# Mutating a helical minibinder against a probable phosphoglycerate mutase

The target was a probable phosphoglycerate mutase from Pseudonocardiales. All structures and binding effects described here were predicted by computation, and none was measured in a laboratory.

Target sequence: MRLLLVRHGETASNTERRLDTAMPGPPLTELGHKQARELADALAGEPISAVYASTGLRAQQTAAPTAERFGLPVQVLEGVHEIQVGSLEGRNDTEAYRTYLETVVQWAEGALHVPFPGGGETGQQVLDRFLAAIESIHRPGSTAVVVTHGGAGRMGALALASNVPVELAENLLPNTAVVALEHDGDTWACRSWAGVEITG

Starting binder sequence: MEEEEEEEITRLLARFLLFLIYFMQAFSLYGNGREEELEEVLEKAKESAKRFFEAFDNASEETDEVITELIQEVFF

The two are predicted to dock like this:
């Protein structure tokens, strides 16, 4: 299976620097829609057989031009939505950003059970739902697009594939960036990260 | 003044990138079941996070905006 993980296009919450993780959430901006059309052009050479998007409106709108080009429906895939940040939702102040970073640092330190405050998710919950969603669509020999989010998508990609060089993993995933993964029948491997090919 | 602020931003970005490197390594090792390699990476992640938060606490308002933009690009 070839899996094309895509970060959704730009929204107003991105430009306002808000911690916006709610679903369905905001729509794409005018630039976000342009990015989605450019994504469809960039993917035109791929043998895409299915197009999925998270429960986010922004992800579904990003997927739509690609789905239209291939004559496919946008299928809503449960479990690939953004990390839910609880009481941090909608905030853009320094204290909210500090709390966000402190929580994800604890996850990186192995404390995957620590939740975001106010009923937010744990790192384990995010990984479990993301990996289960990818498993549910696994079809040998197919090529699928999954439009997801920056936080959840990065965590999921790195949990699936062990071959991403540290130098590439630190690259930003701009809106509509593509992470290409392949399953060889045994394991996942990353083939490109935001347009940079991985050899070997 | 401008030179001083540029140096502050440069140091904070370097600490953020180092944190991000160890953060990414920890998730890759964890998700692939390489737990014996994880202990050293976790220790480096803790130290880099501590240094980053110390710098972030003392950062100027202009530096805060640069960092919040990077967080948006990485996580949202």
């Amino acid at each position: 299976m070839r899996l094309l993980l895509v970060r959704h296009g730009e929204t107003a919450s991105n430009t306002e620097r808000r911690l916006d993780t709610a679903m369905p959430g905001p729509p794409l901006t005018e630039l976000g829609h342009k990015q989605a059309r450019e994504l469809a052009d960039a993917l035109a050479g791929e043998p895409i057989s299915a197009v999925y998007a998270s429960t986010g409106l922004r992800a579904q709108q990003t997927a739509a031009p690609t789905a239209e080009r291939f004559g496919l429906p946008v299928q809503v895939l449960e479990g690939v939505h953004e990390i839910q940040v609880g009481s941090l939702e909608g905030r853009n102040d320094t204290e909210a950003y500090r709390t966000y970073l402190e929580t994800v640092v604890q996850w990186a330190e192995g404390a995957l059970h620590v939740p975001f405050p106010g009923g937010g998710e744990t790192g384990q919950q995010v990984l479990d739902r993301f990996l289960a969603a990818i498993e549910s669509i696994h079809r040998p020999g197919s090529t699928a697009v999954v439009v997801t989010h920056g936080g959840a998508g990065r965590m999921g990609a790195l949990a699936l594939a062990s071959n991403v060089p540290v130098e590439l993993a630190e690259n930003l995933l701009p809106n509509t960036a593509v992470v290409a993964l392949e399953h060889d029948g045994d394991t996942w491997a990353c083939r490109s990260w935001a347009g940079v090919e991985i050899t070997g | 003044m401008e030179e001083e602020e540029e140096e502050e931003i440069t140091r904070l970005l370097a600490r953020f990138l180092l944190f991000l490197i160890y953060f990414m390594q920890a998730f890759s090792l964890y998700g692939n079941g390489r737990e014996e390699e994880l202990e050293e990476v976790l220790e480096k992640a803790k130290e880099s996070a501590k240094r980053f938060f110390e710098a972030f606490d003392n950062a100027s308002e202009e530096t805060d905006e640069v960092i919040t933009e990077l967080i948006q690009e990485v996580f949202f």

The starting design had 76 residues in three helices. Helix 1 laid Phe23, Met24 and Phe27 against a largely nonpolar target surface that included Ala108, Met155 and Leu158. Helix 2 brought Phe52, Phe53 and Phe56 to the target helix bearing Arg98 and Leu101. Helix 3 and the terminal Phe76 reached the target's Arg7, His8 and Tyr100. Each step mutated the reference, meaning the best design so far, and was compared with it.

1. Phe27 was changed to Leu and Ala49 to Glu. Phe27 had rested against the target's Trp107, Ala108, Leu112, Leu127 and Met155, and Ala49 against its Val105. The variant scored below the starting design and was dropped. The model could not place it reliably. A smaller side chain in a hydrophobic pocket, a charge beside a valine, or both may have been responsible.

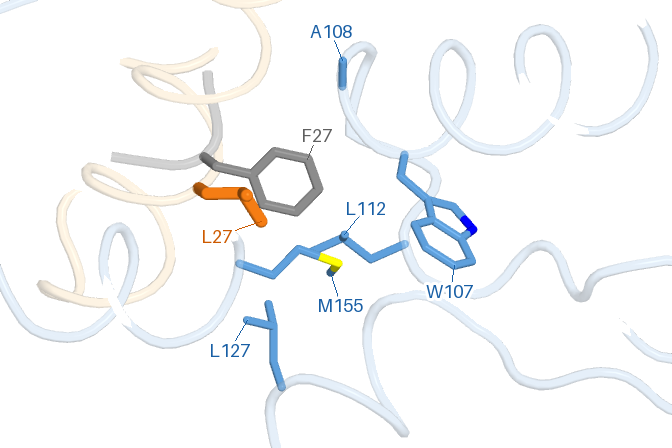
Phe27 to Leu near target Trp107, Leu112 and Met155, with the old side chain gray, the new one orange and target residues blue. Throughout, dashed lines are the polar contacts of just the one model drawn; the discussion ignores those that don't recur across predictions.

2. Phe56, which lay against target Thr94 and Arg98, became Met. The score was essentially unchanged, so the reference stayed. Methionine retained Arg98 but lost Thr94, and some helix 1 contacts shifted. An aromatic ring appeared dispensable here.

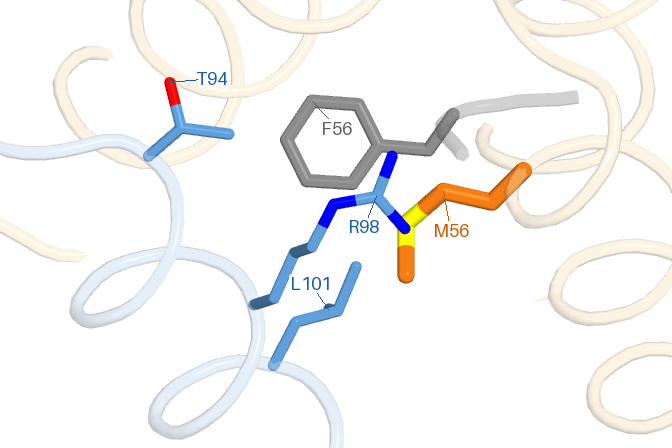
Phe56 to Met beside target Thr94, Arg98 and Leu101.

3. Phe76 was mutated to Lys. Its ring had touched target Leu19, Thr21 and Tyr100, while its backbone hydrogen-bonded to Arg7 and His8. By the model, the variant was less likely to bind, and it was discarded. No dependable bound structure emerged. Lysine probably replaced the ring's packing poorly and brought positive charge near the target's Arg7.

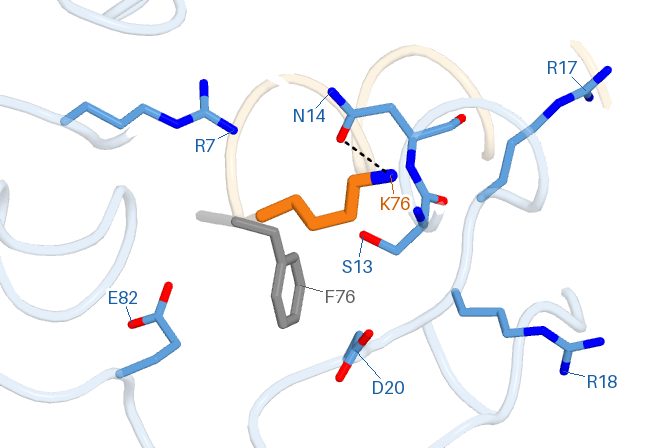
Phe76 to Lys among target Arg7, Asn14, Arg17 and Glu82.

4. Arg15, a helix 1 residue with no persistent target contact, was replaced by Leu. This design scored above the reference and took its place. Leucine made no lasting contact either, and the binder lost the touch of Leu20 on target Glu170 and the salt bridge from Glu69 to target Arg17. The contacts did not explain the gain, which may have arisen within the binder.

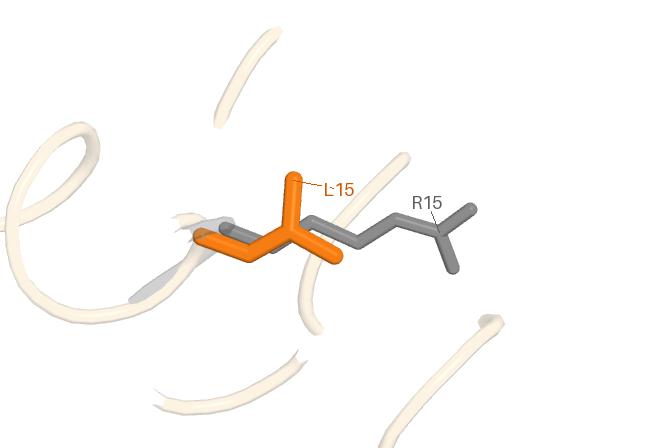
Arg15 to Leu, with no target residue near enough to be drawn.

5. Three mutations came together: Leu13 to Val, Ser28 to Ile and Val74 to Ile. Leu13 had no steady target partner, Ser28 only grazed target Leu158, Ala161 and Ser162, and Val74 met target Arg154. The model judged the result more likely to bind, and it became the reference. Val13 stayed out of the interface, Ile28 settled against Leu158 and Ser162, and Ile74 added target Leu172 and a backbone hydrogen bond to Arg154. Fuller nonpolar packing was a plausible cause, although no single mutation could be credited.

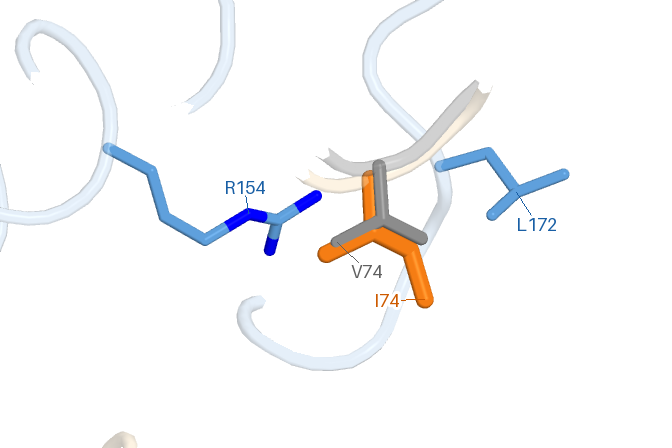
Val74 to Ile beside target Arg154 and Leu172.

6. Phe27 was changed to Leu, Phe53 to Asn and Asp64 to Asn. On the target, Phe27 had occupied the pocket between Trp107 and Met155, Phe53 had covered Leu101, Glu102 and Val105, and Asp64 had touched Thr94. The combination scored below the reference and was set aside. Leu27 reached only Met155 and Leu158, and both asparagines barely met the target. The binder's Tyr30 also exchanged its hydrogen bonds to the target backbone for one to Gln124. Losing aromatic packing probably mattered, though the effects could not be separated.

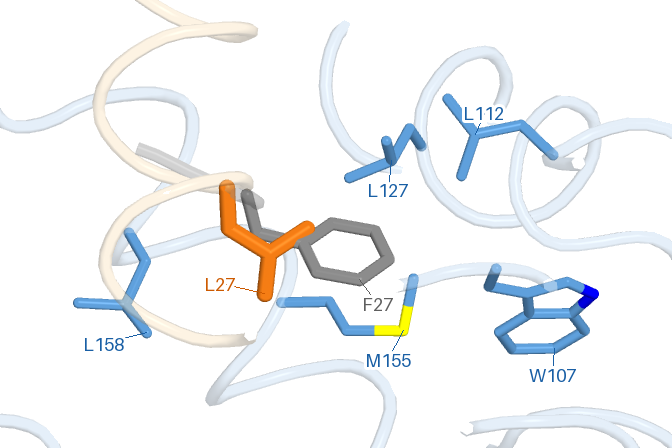
Phe27 to Leu with target Trp107, Leu112, Leu127, Met155 and Leu158.

7. Ala26 became Gly, Phe27 became Met and Asp57 became Glu. Ala26 had touched target Ala108, Phe27 had sat in its pocket, and Asp57 had formed a salt bridge with target Arg98. The score fell far below that of the reference, which was retained. Gly26 lost contact, Met27 kept only Leu127, and Glu57 merely brushed Arg98. Tyr30 again lost its bonds to the target backbone. Any of these losses could have contributed, as could glycine's tendency to destabilize a helix.

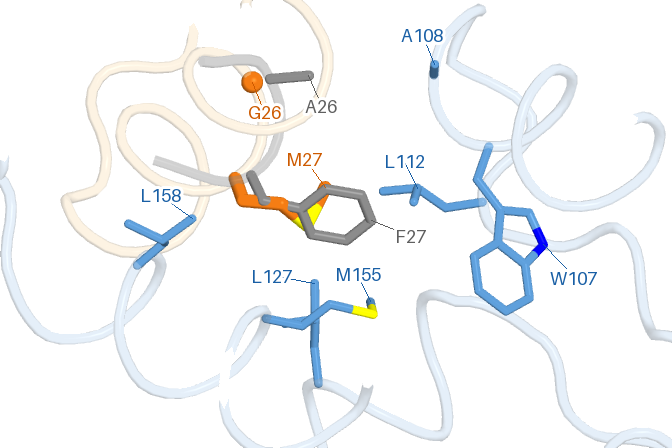
Phe27 to Met and Ala26 to Gly near target Trp107, Ala108 and Leu127.

8. Phe23, lying against target Val104 and Ala108, was mutated to Tyr. The model found this variant much less likely to bind, and it was not kept. Tyrosine touched the same residues, but its hydroxyl made no hydrogen bond to the target. Nearby, Phe27 lost target Leu112 and Tyr30 lost its bond to the backbone of target Trp107. In this arrangement, an unpaired polar group in nonpolar surroundings may have disturbed the fit.

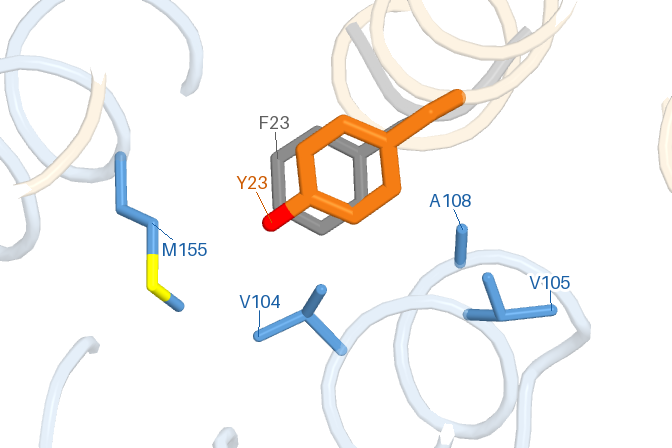
Phe23 to Tyr near target Val104, Val105, Ala108 and Met155.

9. Gly31, in helix 1 and just within reach of target Ala159, was replaced by Leu. The mutant scored above the reference and succeeded it. Leucine packed against target Leu158 and Ala159, probably filling empty space while also favoring the helix. Other contacts along helix 1 rearranged, with Phe23 now reaching target Val105 and Ile28 reaching Val166.

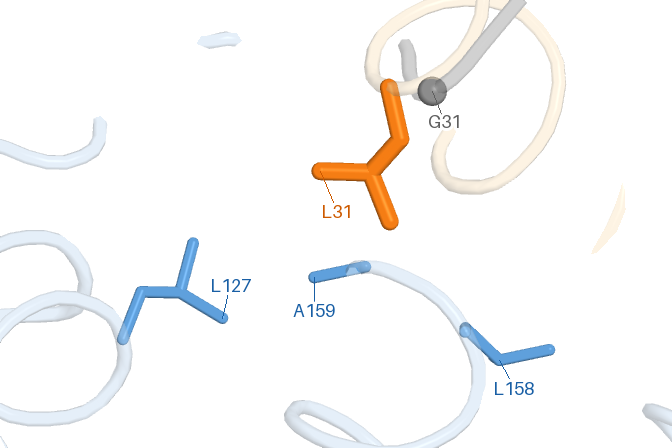
Gly31 to Leu near target Leu127, Leu158 and Ala159, with the old binder superimposed on the new pose.

10. Met24 was changed to Glu, Ile74 to Asp and Phe75 to Trp. Met24 had contacted target Ala169 and Glu170, and Ile74 target Leu172. Phe75 had leaned on target Tyr100 and made a backbone hydrogen bond with Gly151. The design scored far below the reference and was abandoned. Its position on the target was uncertain. Possible causes included repulsion between Glu24 and Glu170, an aspartate facing a leucine, and the bulk of tryptophan.

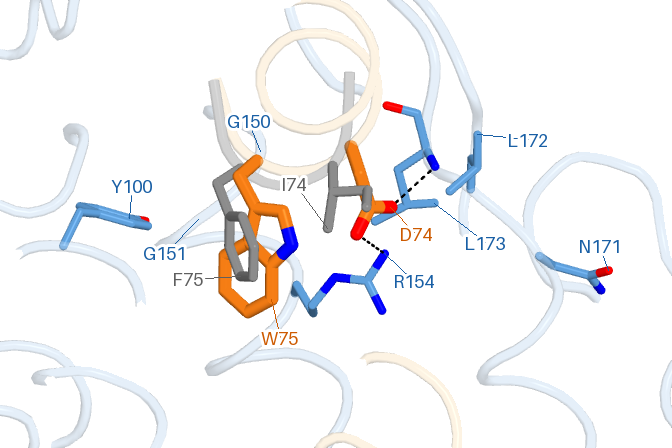
Phe75 to Trp and Ile74 to Asp near target Tyr100, Gly151, Arg154 and Leu172.

11. Leu42, which touched target Glu109 from helix 2, became Asn. By the model, binding was about as likely as before, and the reference kept its leucine. Asn42 scarcely reached Glu109, while the binder's Lys46 came into contact with it. The leucine's contact seemed minor or easily replaced.

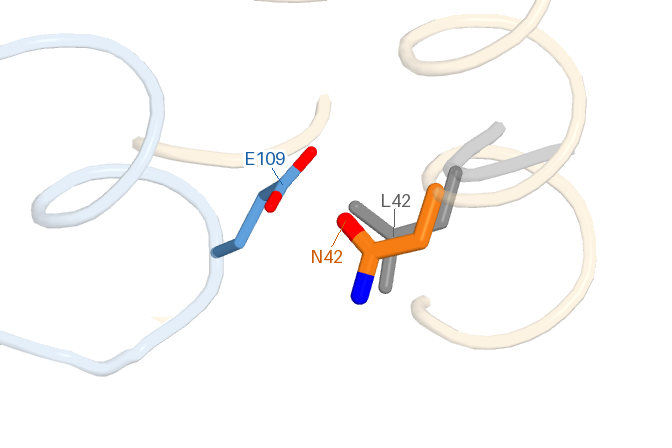
Leu42 to Asn beside target Glu109.

12. Phe23 was again mutated to Tyr. In the current reference its ring lay against target Val105, Ala108 and Glu109. The variant scored above the reference and was carried forward. Tyrosine preserved these contacts and added a hydrogen bond to Glu109. The starting sequence differed from that of step 8 only by Leu31, which had apparently shifted helix 1 enough to give the hydroxyl a partner. The same mutation could thus be costly in one background and useful in another.

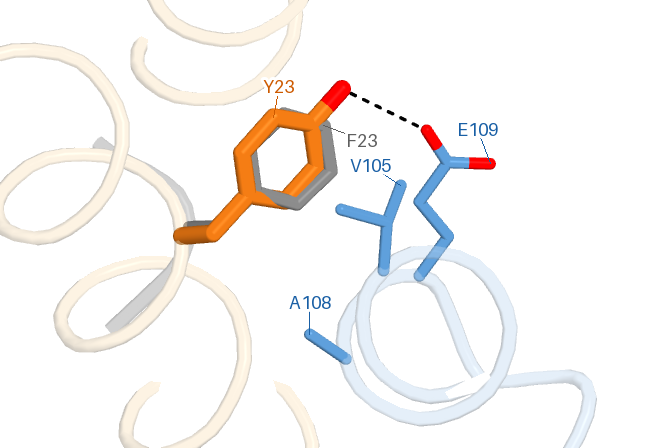
Phe23 to Tyr with target Val105, Ala108 and Glu109.

13. Phe75 was replaced by Lys and Phe76 by Arg. Both rings had touched target Tyr100, and Phe76 had also met Leu19 and Thr21. The model rated the variant far less likely to bind, leaving the reference in place. It gave no trustworthy complex. As in step 3, positive charge was probably a poor substitute for aromatic packing near the target's Arg7 and Arg154.

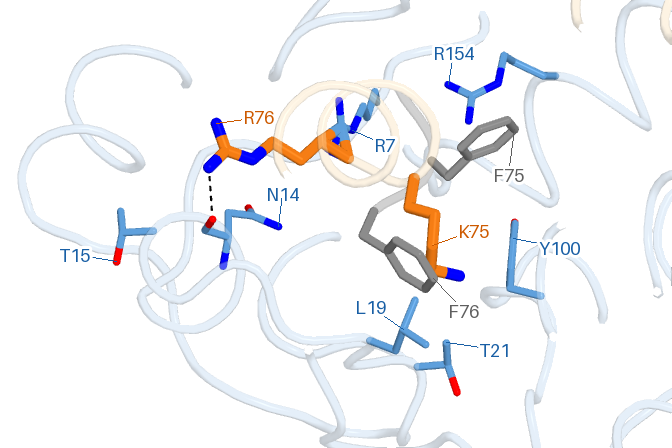
Phe76 to Arg and Phe75 to Lys near target Arg7, Leu19, Tyr100 and Arg154.

14. Tyr23 was returned to Phe, and Thr68 and Gln72 both became His. Tyr23 had hydrogen-bonded to target Glu109, Thr68 to target Arg17, and Gln72 to target Arg7, Asn14, Arg18 and Tyr97. This set scored below the reference and was not adopted. Phe23 lost the Glu109 bond, His68 bonded to target Thr94 instead of Arg17, and His72 kept its bonds except that to Tyr97. The binder's Glu65 also lost its salt bridge with Arg17. The reversion agreed with step 12, but the histidines may have shared in the cost.

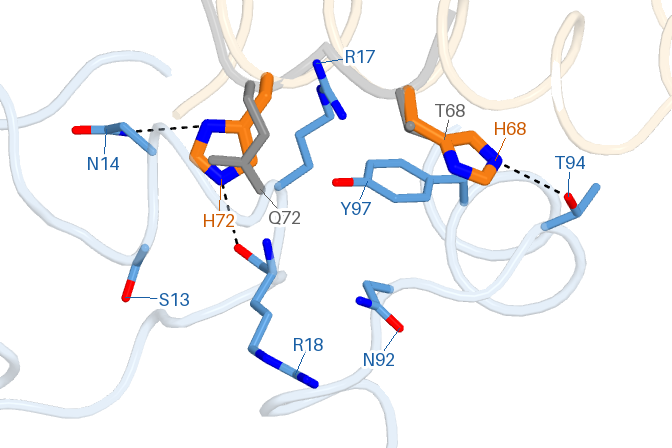
Gln72 to His and Thr68 to His near target Asn14, Arg17, Thr94 and Tyr97.

15. Gln25 was changed to Glu and Leu38 to His. Gln25 had rested on target Val166, whereas Leu38 had no regular target contact. The pair scored above the reference and was retained. Glu25 stayed on Val166, while His38 hydrogen-bonded to the backbone of target Ala108 and packed against Glu109. That new bond offered a likely explanation, but neither mutation was tested alone.

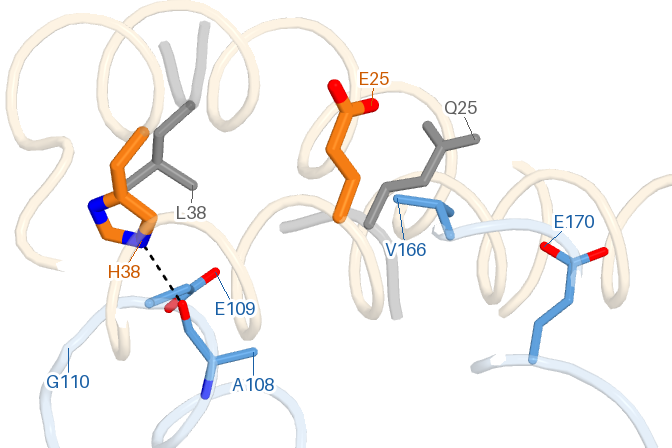
Leu38 to His and Gln25 to Glu near target Ala108, Glu109 and Val166.

The design from step 15 was the best overall. It scored far above the start, and its interface was predicted with confidence. It carried Val13, Leu15, Tyr23, Glu25, Ile28, Leu31, His38 and Ile74.

Final binder sequence: MEEEEEEEITRLVALFLLFLIYYMEAFILYLNGREEEHEEVLEKAKESAKRFFEAFDNASEETDEVITELIQEIFF

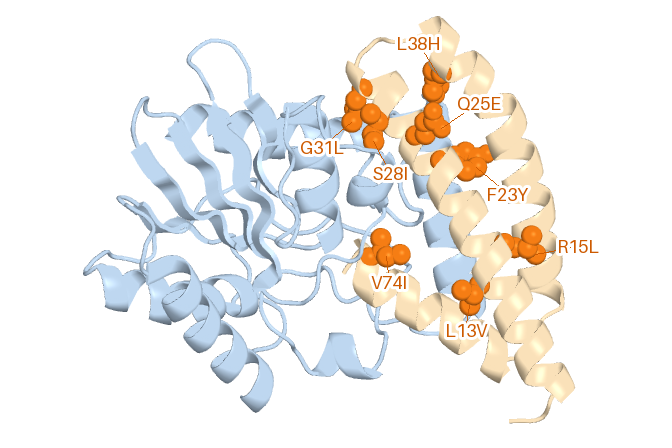
The final complex, with the target pale blue, the binder pale orange and the side chains that differ from the start as orange spheres.

The predictions favored a binder that covered this target's nonpolar patches and paired its polar groups precisely. On helix 1, that meant Phe27 near target Met155, with aliphatic side chains at 28 and 31 against target Leu158. Tyr23 was favored only where it could reach target Glu109, beside the backbone bond made by His38. Helix 2 supplied Phe53 over target Leu101 and Asp57 opposite target Arg98, while positions 42 and 56 tolerated the substitutions tried. At the C-terminus, the model preferred the hydrogen-bonding Thr68 and Gln72, followed by hydrophobic Ile74, Phe75 and Phe76. It disfavored positive charge at position 76 and an unpaired hydroxyl at 23. Smaller side chains at 27 and charges at 24, 49, 74 or 75 also appeared worth avoiding, although those were tested only alongside other mutations.